Mutating a nanobody against lumazine-binding protein

The target is lumazine-binding protein from Pseudomonadota: MTTTATASQPTCDAEQSEVLKPIEQYFLGHARDDAAPMRLAFLPTAHIESMRDGVFTSWPLDVYCERFKGTPAADEADRRRTVDWIDIGGLSAAAKITLVHGPVTFTDYFVLLKTADGWKIANKAFHGRPS

The starting nanobody, numbered sequentially, is: QVQLQESGGGSVQAGGSLTLSCAASGYTRSIIYMGWFRQAPGKENEGVAAISRSGGLITYADSVKGRFTISRDNAKDTVYLRMNSLKPEDTAIYYCASLSSLLLTVGAAEYWGQGTQVTVSS

Predicted structure:
């Protein structure tokens, strides 16, 4: 929600910073191989979904989080994570993310919702390709 | 394409305070993390503090915790390092850097400023 500037009300740029918070938790989850930041980033009802070789995969958040074992990748210092764009429409948003994780580059698309506890990722759809 | 310019260095007495600024320009929207490093005479470059683009994630070196505060103003594309309770051991050239992560390692730095001298006399 945006309002007038007569009382320190959020601007569009300030709201983009708020949308970045769950995305930064998501990046931290990858960097540390840690489920805890992932659970802060996503709604509990979130699914992580992809098509790979014609096969649809859909992981509920709990299943997705099982992959994070607390063992950061040996090449973490070389990994790169960027926010390509954020588009905010009221209490909903979309974002495009690029992850260069060694030999694989991922494109993530997020849909996000503003909740009472702040912005959360409602769904992640992604595709991996050779770097 | 990213350019980083530090300011605010100088000389102070032990126990004093300084605030460093780092103005970023160029293609800054892909930069998630910013930080400060320092190099004291005869020592290796060491990480001091790092901050995420939202300001929601911050890391400090143990040697500066409780004395230094990193912050940022995204409207100005500027990162600040407020340094309180300065000690002679804090004497160094301070460098602003863009980072690929919150790790306070030189290997995570992608773009560097030119540095600003901080001298703390006893």
């Amino acid at each position: 929600m945006t309002t007038t500037a007569t009382a320190s009300q959020p601007t569009c740029d300030a709201e983009q910073s708020e949308v970045l918070k769950p995305i930064e938790q998501y990046f931290l989850g990858h960097a540390r191989d840690d489920a805890a930041p992932m659970r802060l980033a996503f709604l509990p009802t979130a699914h992580i979904e992809s098509m790979r070789d014609g096969v649809f995969t859909s992981w509920p958040l709990d299943v997705y989080c099982e992959r994070f074992k607390g063992t950061p990748a040996a090449d973490e210092a070389d990994r790169r994570r960027t926010v390509d764009w954020i588009d905010i429409g009221g209490l909903s948003a979309a974002a495009k993310i690029t992850l260069v994780h060694g030999p694989v580059t991922f494109t993530d698309y997020f849909v996000l919702l503003k909740t009472a506890d702040g912005w959360k990722i409602a769904n992640k759809a992604f595709h991996g390709r050779p770097s | 394409q990213v350019q980083l310019q530090e300011s605010g260095g100088g000389s102070v007495q032990a126990g004093g305070s300084l605030t460093l600024s780092c103005a970023a320009s160029g293609y800054t929207r892909s930069i998630i993390y910013m930080g400060w490093f320092r190099q004291a005479p005869g020592k290796e470059n060491e990480g001091v503090a790092a901050i995420s683009r939202s300001g929601g994630l911050i890391t400090y070196a143990d040697s500066v915790k409780g004395r230094f505060t990193i912050s940022r103003d995204n409207a100005k594309d500027t990162v600040y390092l407020r340094m309180n309770s300065l000690k002679p051991e804090d004497t160094a050239i301070y460098y602003c850097a863009s980072l690929s992560s919150l790790l306070l390692t030189v290997g995570a730095a992608e773009y560097w400023g030119q540095g600003t001298q901080v001298t703390v006399s006893s």

All structures here are predicted, and the binding outcomes are computed from them rather than measured.

Q: In the binder, CDR2's Gly56 grazes target Glu24, and CDR3's Ala108 has no steady contact. If G56A/A108R were the only difference, would predicted binding stay the same?

A: No, it is predicted to increase, and this becomes the working design. The pose shifts: Ala56 meets target Lys21, and binder Ile32 reaches target Val83. Arg108 rests on target Ala77 and hydrogen-bonds to the backbone of Glu76, Ala77 and Arg79, despite the like charge of target Arg80 nearby. Either mutation could explain the gain.

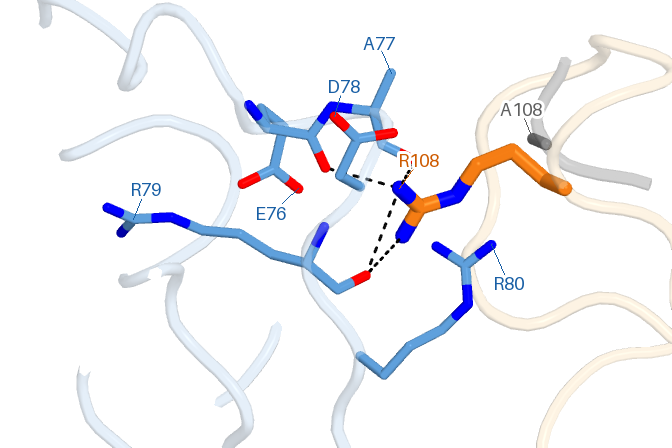
A108R, old side chain gray and new orange, with target Glu76 through Arg80 in blue. Only one of the repeated predictions is pictured each time, with dashes for its possible hydrogen bonds; the text follows the consensus of the predictions, so the two can differ.

Q: In CDR2, Arg53 touches target Leu20 and makes a backbone hydrogen bond to Glu24, Ala56 touches target Lys21, and Leu57 lies against target Glu24 and Leu28. Would I regret ordering R53H/A56V/L57V?

A: Probably; predicted binding is far worse, and no reliable pose emerges. The branched valines may fit poorly against this target helix.

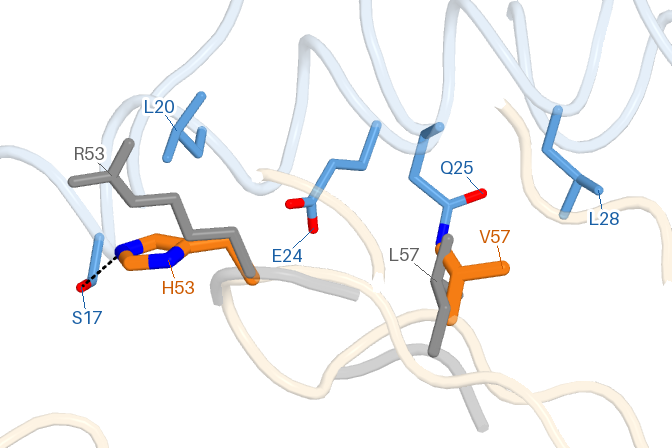
R53H/L57V with target Leu20, Glu24 and Leu28.

Q: CDR2's Ser54 touches target Lys21 and hydrogen-bonds twice to Glu24, while Arg108 holds the target backbone. Could S54E/R108L boost affinity?

A: No, predicted affinity falls sharply, leaving the pose uncertain. Glutamate may repel target Glu24.

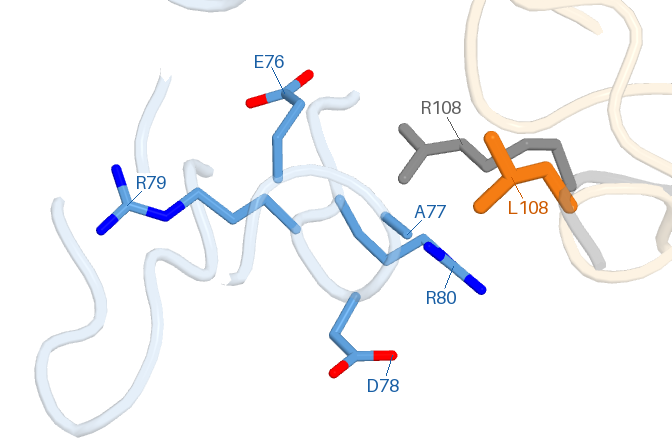
R108L, overlaid on the earlier pose, with target Glu76 through Arg80.

Q: Could S54E/R108Y, replacing the same two hydrogen-bonding residues, cost the binder some grip?

A: Yes, the modelled grip loosens greatly, with no dependable pose. Suspicion falls on the shared S54E, though both variants also lose Arg108.

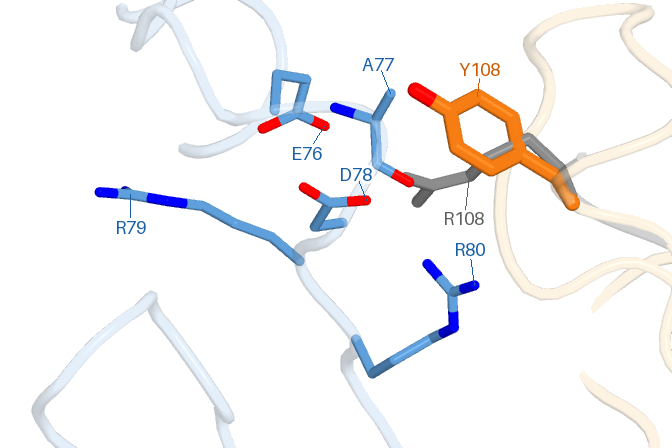
R108Y, overlaid on the earlier pose, with target Glu76 through Arg80.

Q: CDR1's Ile32 touches target Val83, and CDR3's Ser100 touches target Arg80. Would I32L/S100T leave predicted binding unchanged?

A: No, predicted binding increases, and both mutations are kept. Leu32 contacts target Phe27, Thr82 and Val83, while Thr100 stays against target Arg80. Leucine's shape may suit this largely nonpolar patch better, but its effect is not isolated.

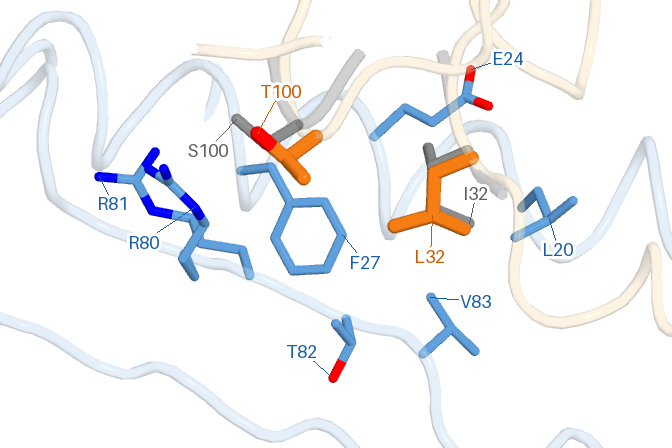
I32L/S100T with target Phe27, Arg80, Thr82 and Val83.

Q: Thr100 lies against target Arg80, and Arg108 bonds to the target backbone nearby. Is T100I/R108A an order I'd regret?

A: Probably; computed binding gets much worse. Ile100 still touches target Arg80, but Ala108 has no lasting contact. Losing either threonine's hydroxyl or arginine's hydrogen bonds could be responsible.

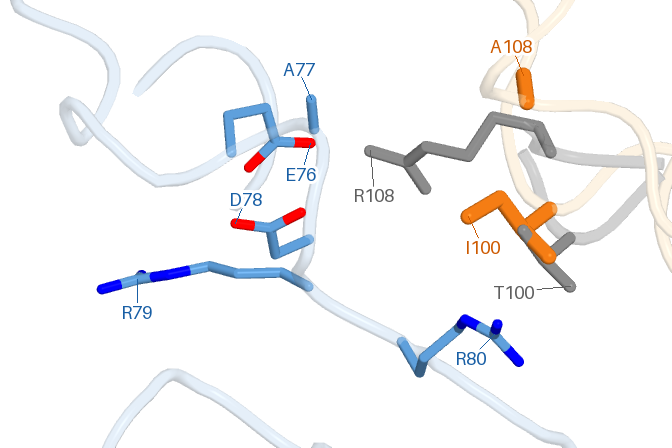
T100I/R108A with target Glu76 through Arg80.

Q: Could T100S/R108A, altering those same contacts around target Arg80, raise affinity?

A: No, predicted affinity stays about level, and the working design stands. Ser100 touches target Arg80, and Ala108 again lacks a steady partner. Only position 100 differs from the previous step, implicating isoleucine there: a small polar residue probably suits the charged neighbor better. Arg108 appears dispensable in this setting.

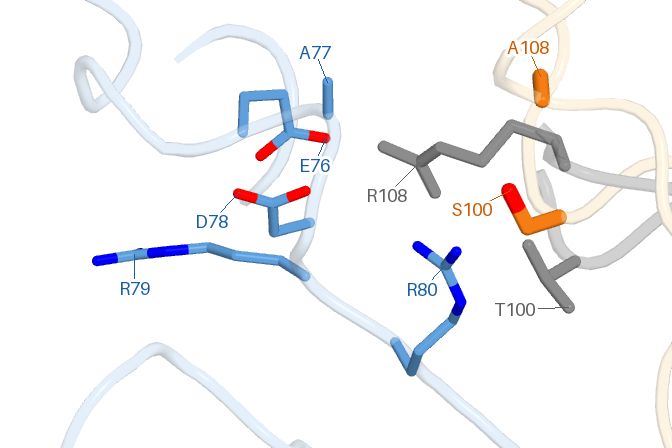
T100S/R108A with target Glu76 through Arg80.

Q: Could T100D/R108E, placing acids where the binder meets target Arg80 and Ala77, weaken its hold?

A: Yes, the predicted hold is far weaker, with no trustworthy pose. Although target Arg80 is positive, its neighbors Glu76 and Asp78 may repel added acids.

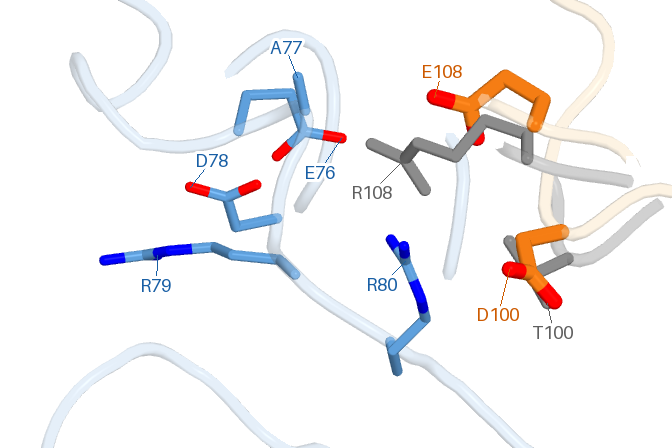
T100D/R108E with target Glu76 through Arg80.

Q: CDR3's Leu103 brushes target Ala77, in the region held by binder Thr100 and Arg108. With T100I/L103I/R108A, would predicted binding remain the same?

A: No, it is predicted to drop steeply. Ile100 still meets target Arg80, but Ile103 and Ala108 make no stable contact, and binder Ser52 loses its packing against target Glu24. This again fits isoleucine being unfavorable at 100.

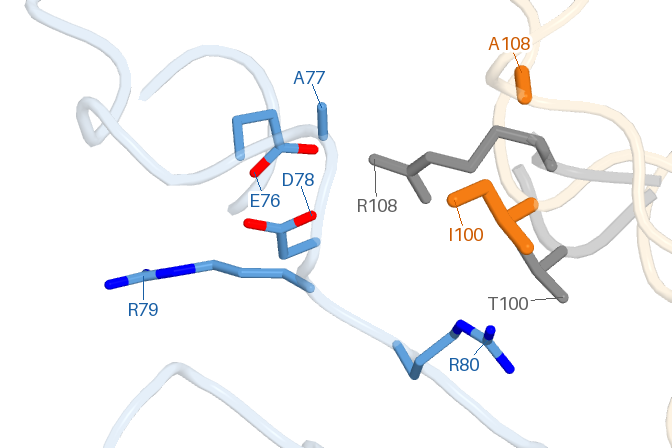
T100I/R108A with target Glu76 through Arg80.

Q: Binder Arg53, Ser54 and Leu57 all contact target Glu24. Would I regret choosing R53Q/S54A/L57E?

A: Probably; modelled binding is far poorer, and the pose is unresolved. Removing a hydroxyl and adding an acid beside target Glu24 could both hurt.

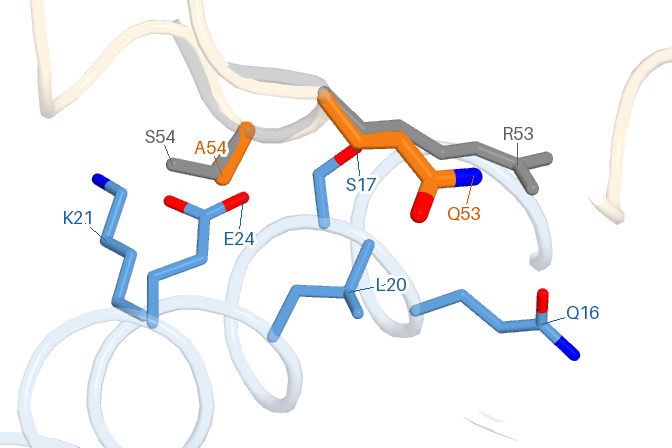
R53Q/S54A, overlaid on the earlier pose, with target Leu20, Lys21 and Glu24.

Q: Binder Ala56, Leu57 and Arg108 rest on target Lys21, Glu24 and Ala77, respectively. Could A56N/L57K/R108L strengthen binding?

A: No, expected binding falls a long way, with no convincing pose. Lysine might in principle pair with target Glu24, but lost packing may outweigh any attraction.

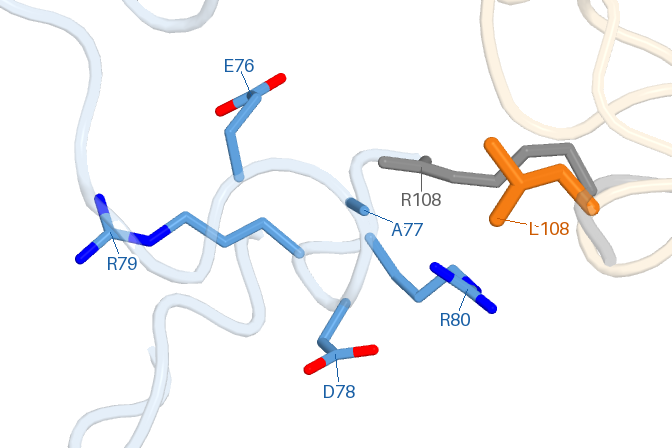
R108L, overlaid on the earlier pose, with target Glu76 through Arg80.

Q: In CDR1, Leu32 sits against target Phe27, Thr82 and Val83, while Tyr33 skims target Phe27. Could L32F/Y33L loosen the grip?

A: Yes, the predicted grip loosens severely, and the binder cannot be placed reliably. Phenylalanine may crowd the patch, or Tyr33 may support the loop.

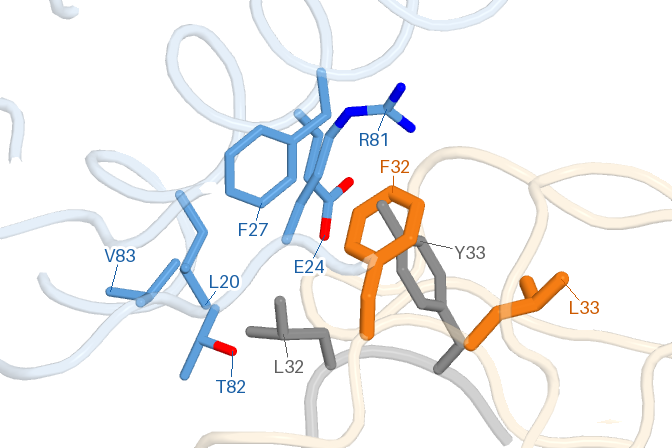
L32F/Y33L with target Phe27, Thr82 and Val83.

Q: Arg53 contacts target Leu20 and Glu24, and Leu57 also touches the latter. If R53H/L57Q were the only change, would predicted binding hold steady?

A: No, it is predicted to decrease greatly, with no settled pose. Lost packing along the helix is plausible, but Arg53 has only changed together with Leu57, so their roles cannot be separated.

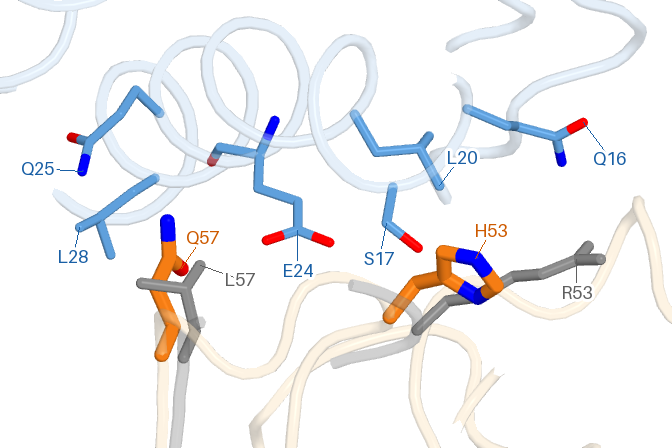
R53H/L57Q with target Leu20, Glu24 and Leu28.

Q: CDR1's Arg29 grazes target Trp85, and CDR2's Ser52 hydrogen-bonds to target Glu24. Would ordering R29K/S52D bring regret?

A: Probably; predicted binding is much worse, and the pose is doubtful. The likelier cause is aspartate, which confronts target Glu24 with a like charge instead of a hydrogen-bond donor.

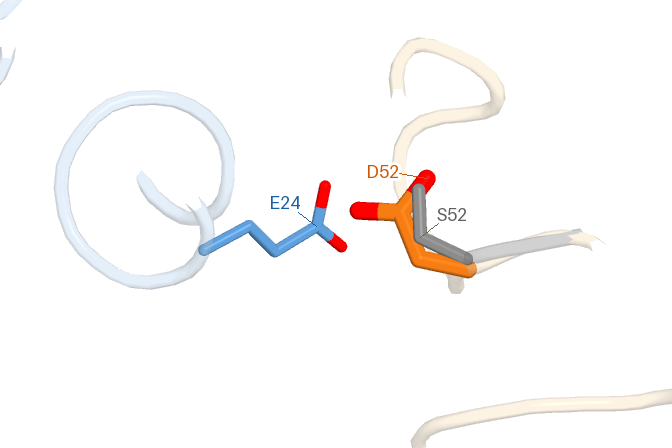
S52D, overlaid on the earlier pose, with target Glu24.

Q: Arg29 lightly touches target Trp85, Ser54 bonds to target Glu24, and Arg108 lies on target Ala77. Could R29Y/S54K/R108W boost affinity?

A: No, computed affinity drops heavily, without a credible pose. Lysine may be too long to replace serine despite its complementary charge, though either aromatic could also interfere.

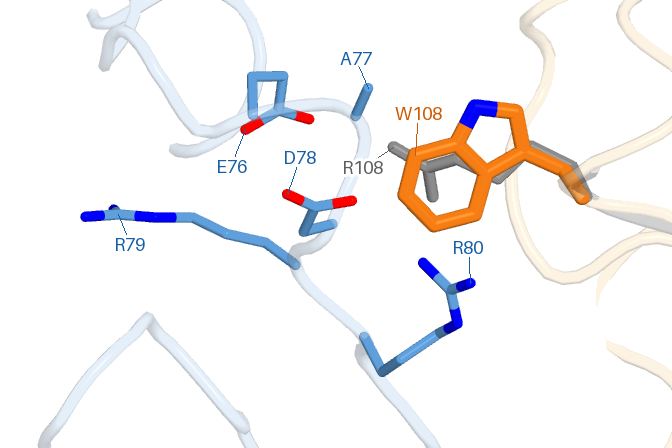
R108W, overlaid on the earlier pose, with target Glu76 through Arg80.

Q: Leu32 occupies the patch around target Phe27, and Ser54 meets target Lys21 and Glu24. Could L32E/S54R cost some grip?

A: Yes, the modelled grip is far looser, and no clear pose appears. A charge on the nonpolar patch and bulk at 54 are both plausible causes.

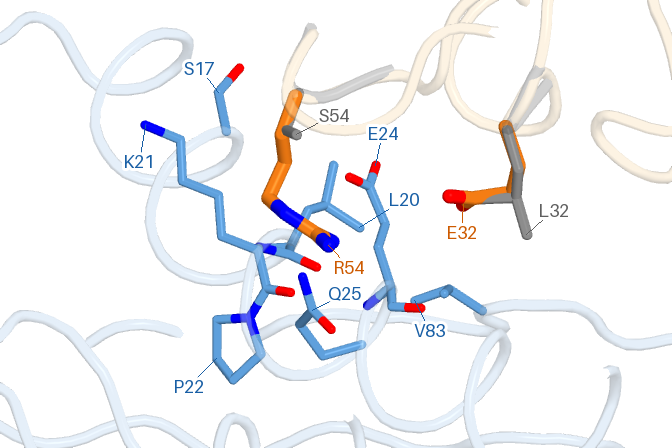
L32E/S54R with target Lys21, Glu24 and Val83.

Q: CDR1's Ser30 and CDR3's Leu102 and Gly107 have no consistent target contact. Would S30N/L102F/G107S leave predicted binding as it is?

A: No, predicted binding increases, and all three are kept. Phe102 reaches target Leu28, Asn30 and Ser107 find no steady partner, and binder Leu57 loses contact with target Glu24. The new nonpolar contact may explain the gain, though no variant isolates it.

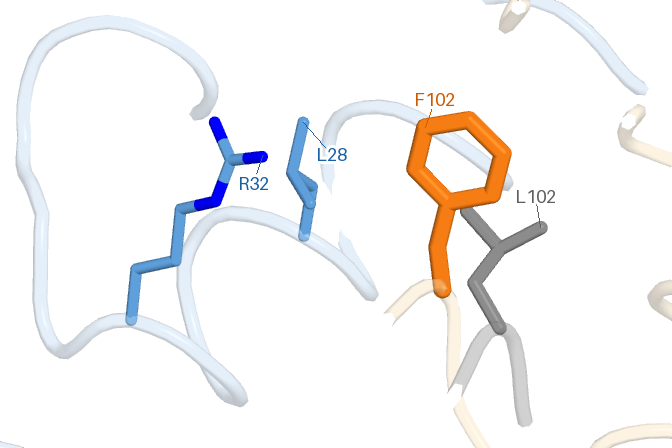
L102F with target Leu28 and Arg32.

The best design carries S30N/I32L/G56A/S100T/L102F/G107S/A108R. It is predicted to bind far better than the start, with moderate confidence in its interface. Its sequence is: QVQLQESGGGSVQAGGSLTLSCAASGYTRNILYMGWFRQAPGKENEGVAAISRSGALITYADSVKGRFTISRDNAKDTVYLRMNSLKPEDTAIYYCASLTSFLLTVSRAEYWGQGTQVTVSS

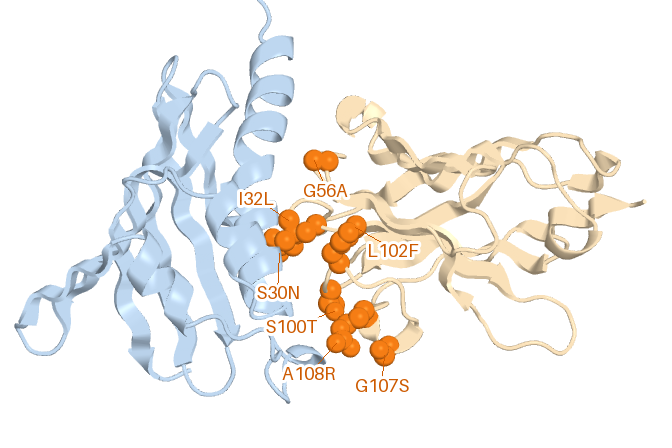
The final complex, target pale blue and binder pale orange, with mutated side chains as orange spheres.

The predictions favor a CDR2 fitted to the target helix around Glu24. Binder Ser52 and Ser54 supply small hydrogen-bonding side chains, while Arg53, Ala56 and Leu57 lie against target Leu20, Lys21 and Leu28, respectively. Nonpolar contacts extend the interface, with binder Leu32 on target Phe27 and binder Phe102 on target Leu28. Beside target Arg80, position 100 favors serine or threonine. Binder Arg108 rests on target Ala77, although alanine is tolerated alongside Ser100.

The predictions argue most directly against isoleucine at 100. With less certainty, because the mutations come in groups, they also discourage replacing the serines at 52 and 54, changing Arg53 or Leu57, putting bulk or charge at 32, and adding acids near target Glu24 or Glu76 through Arg80.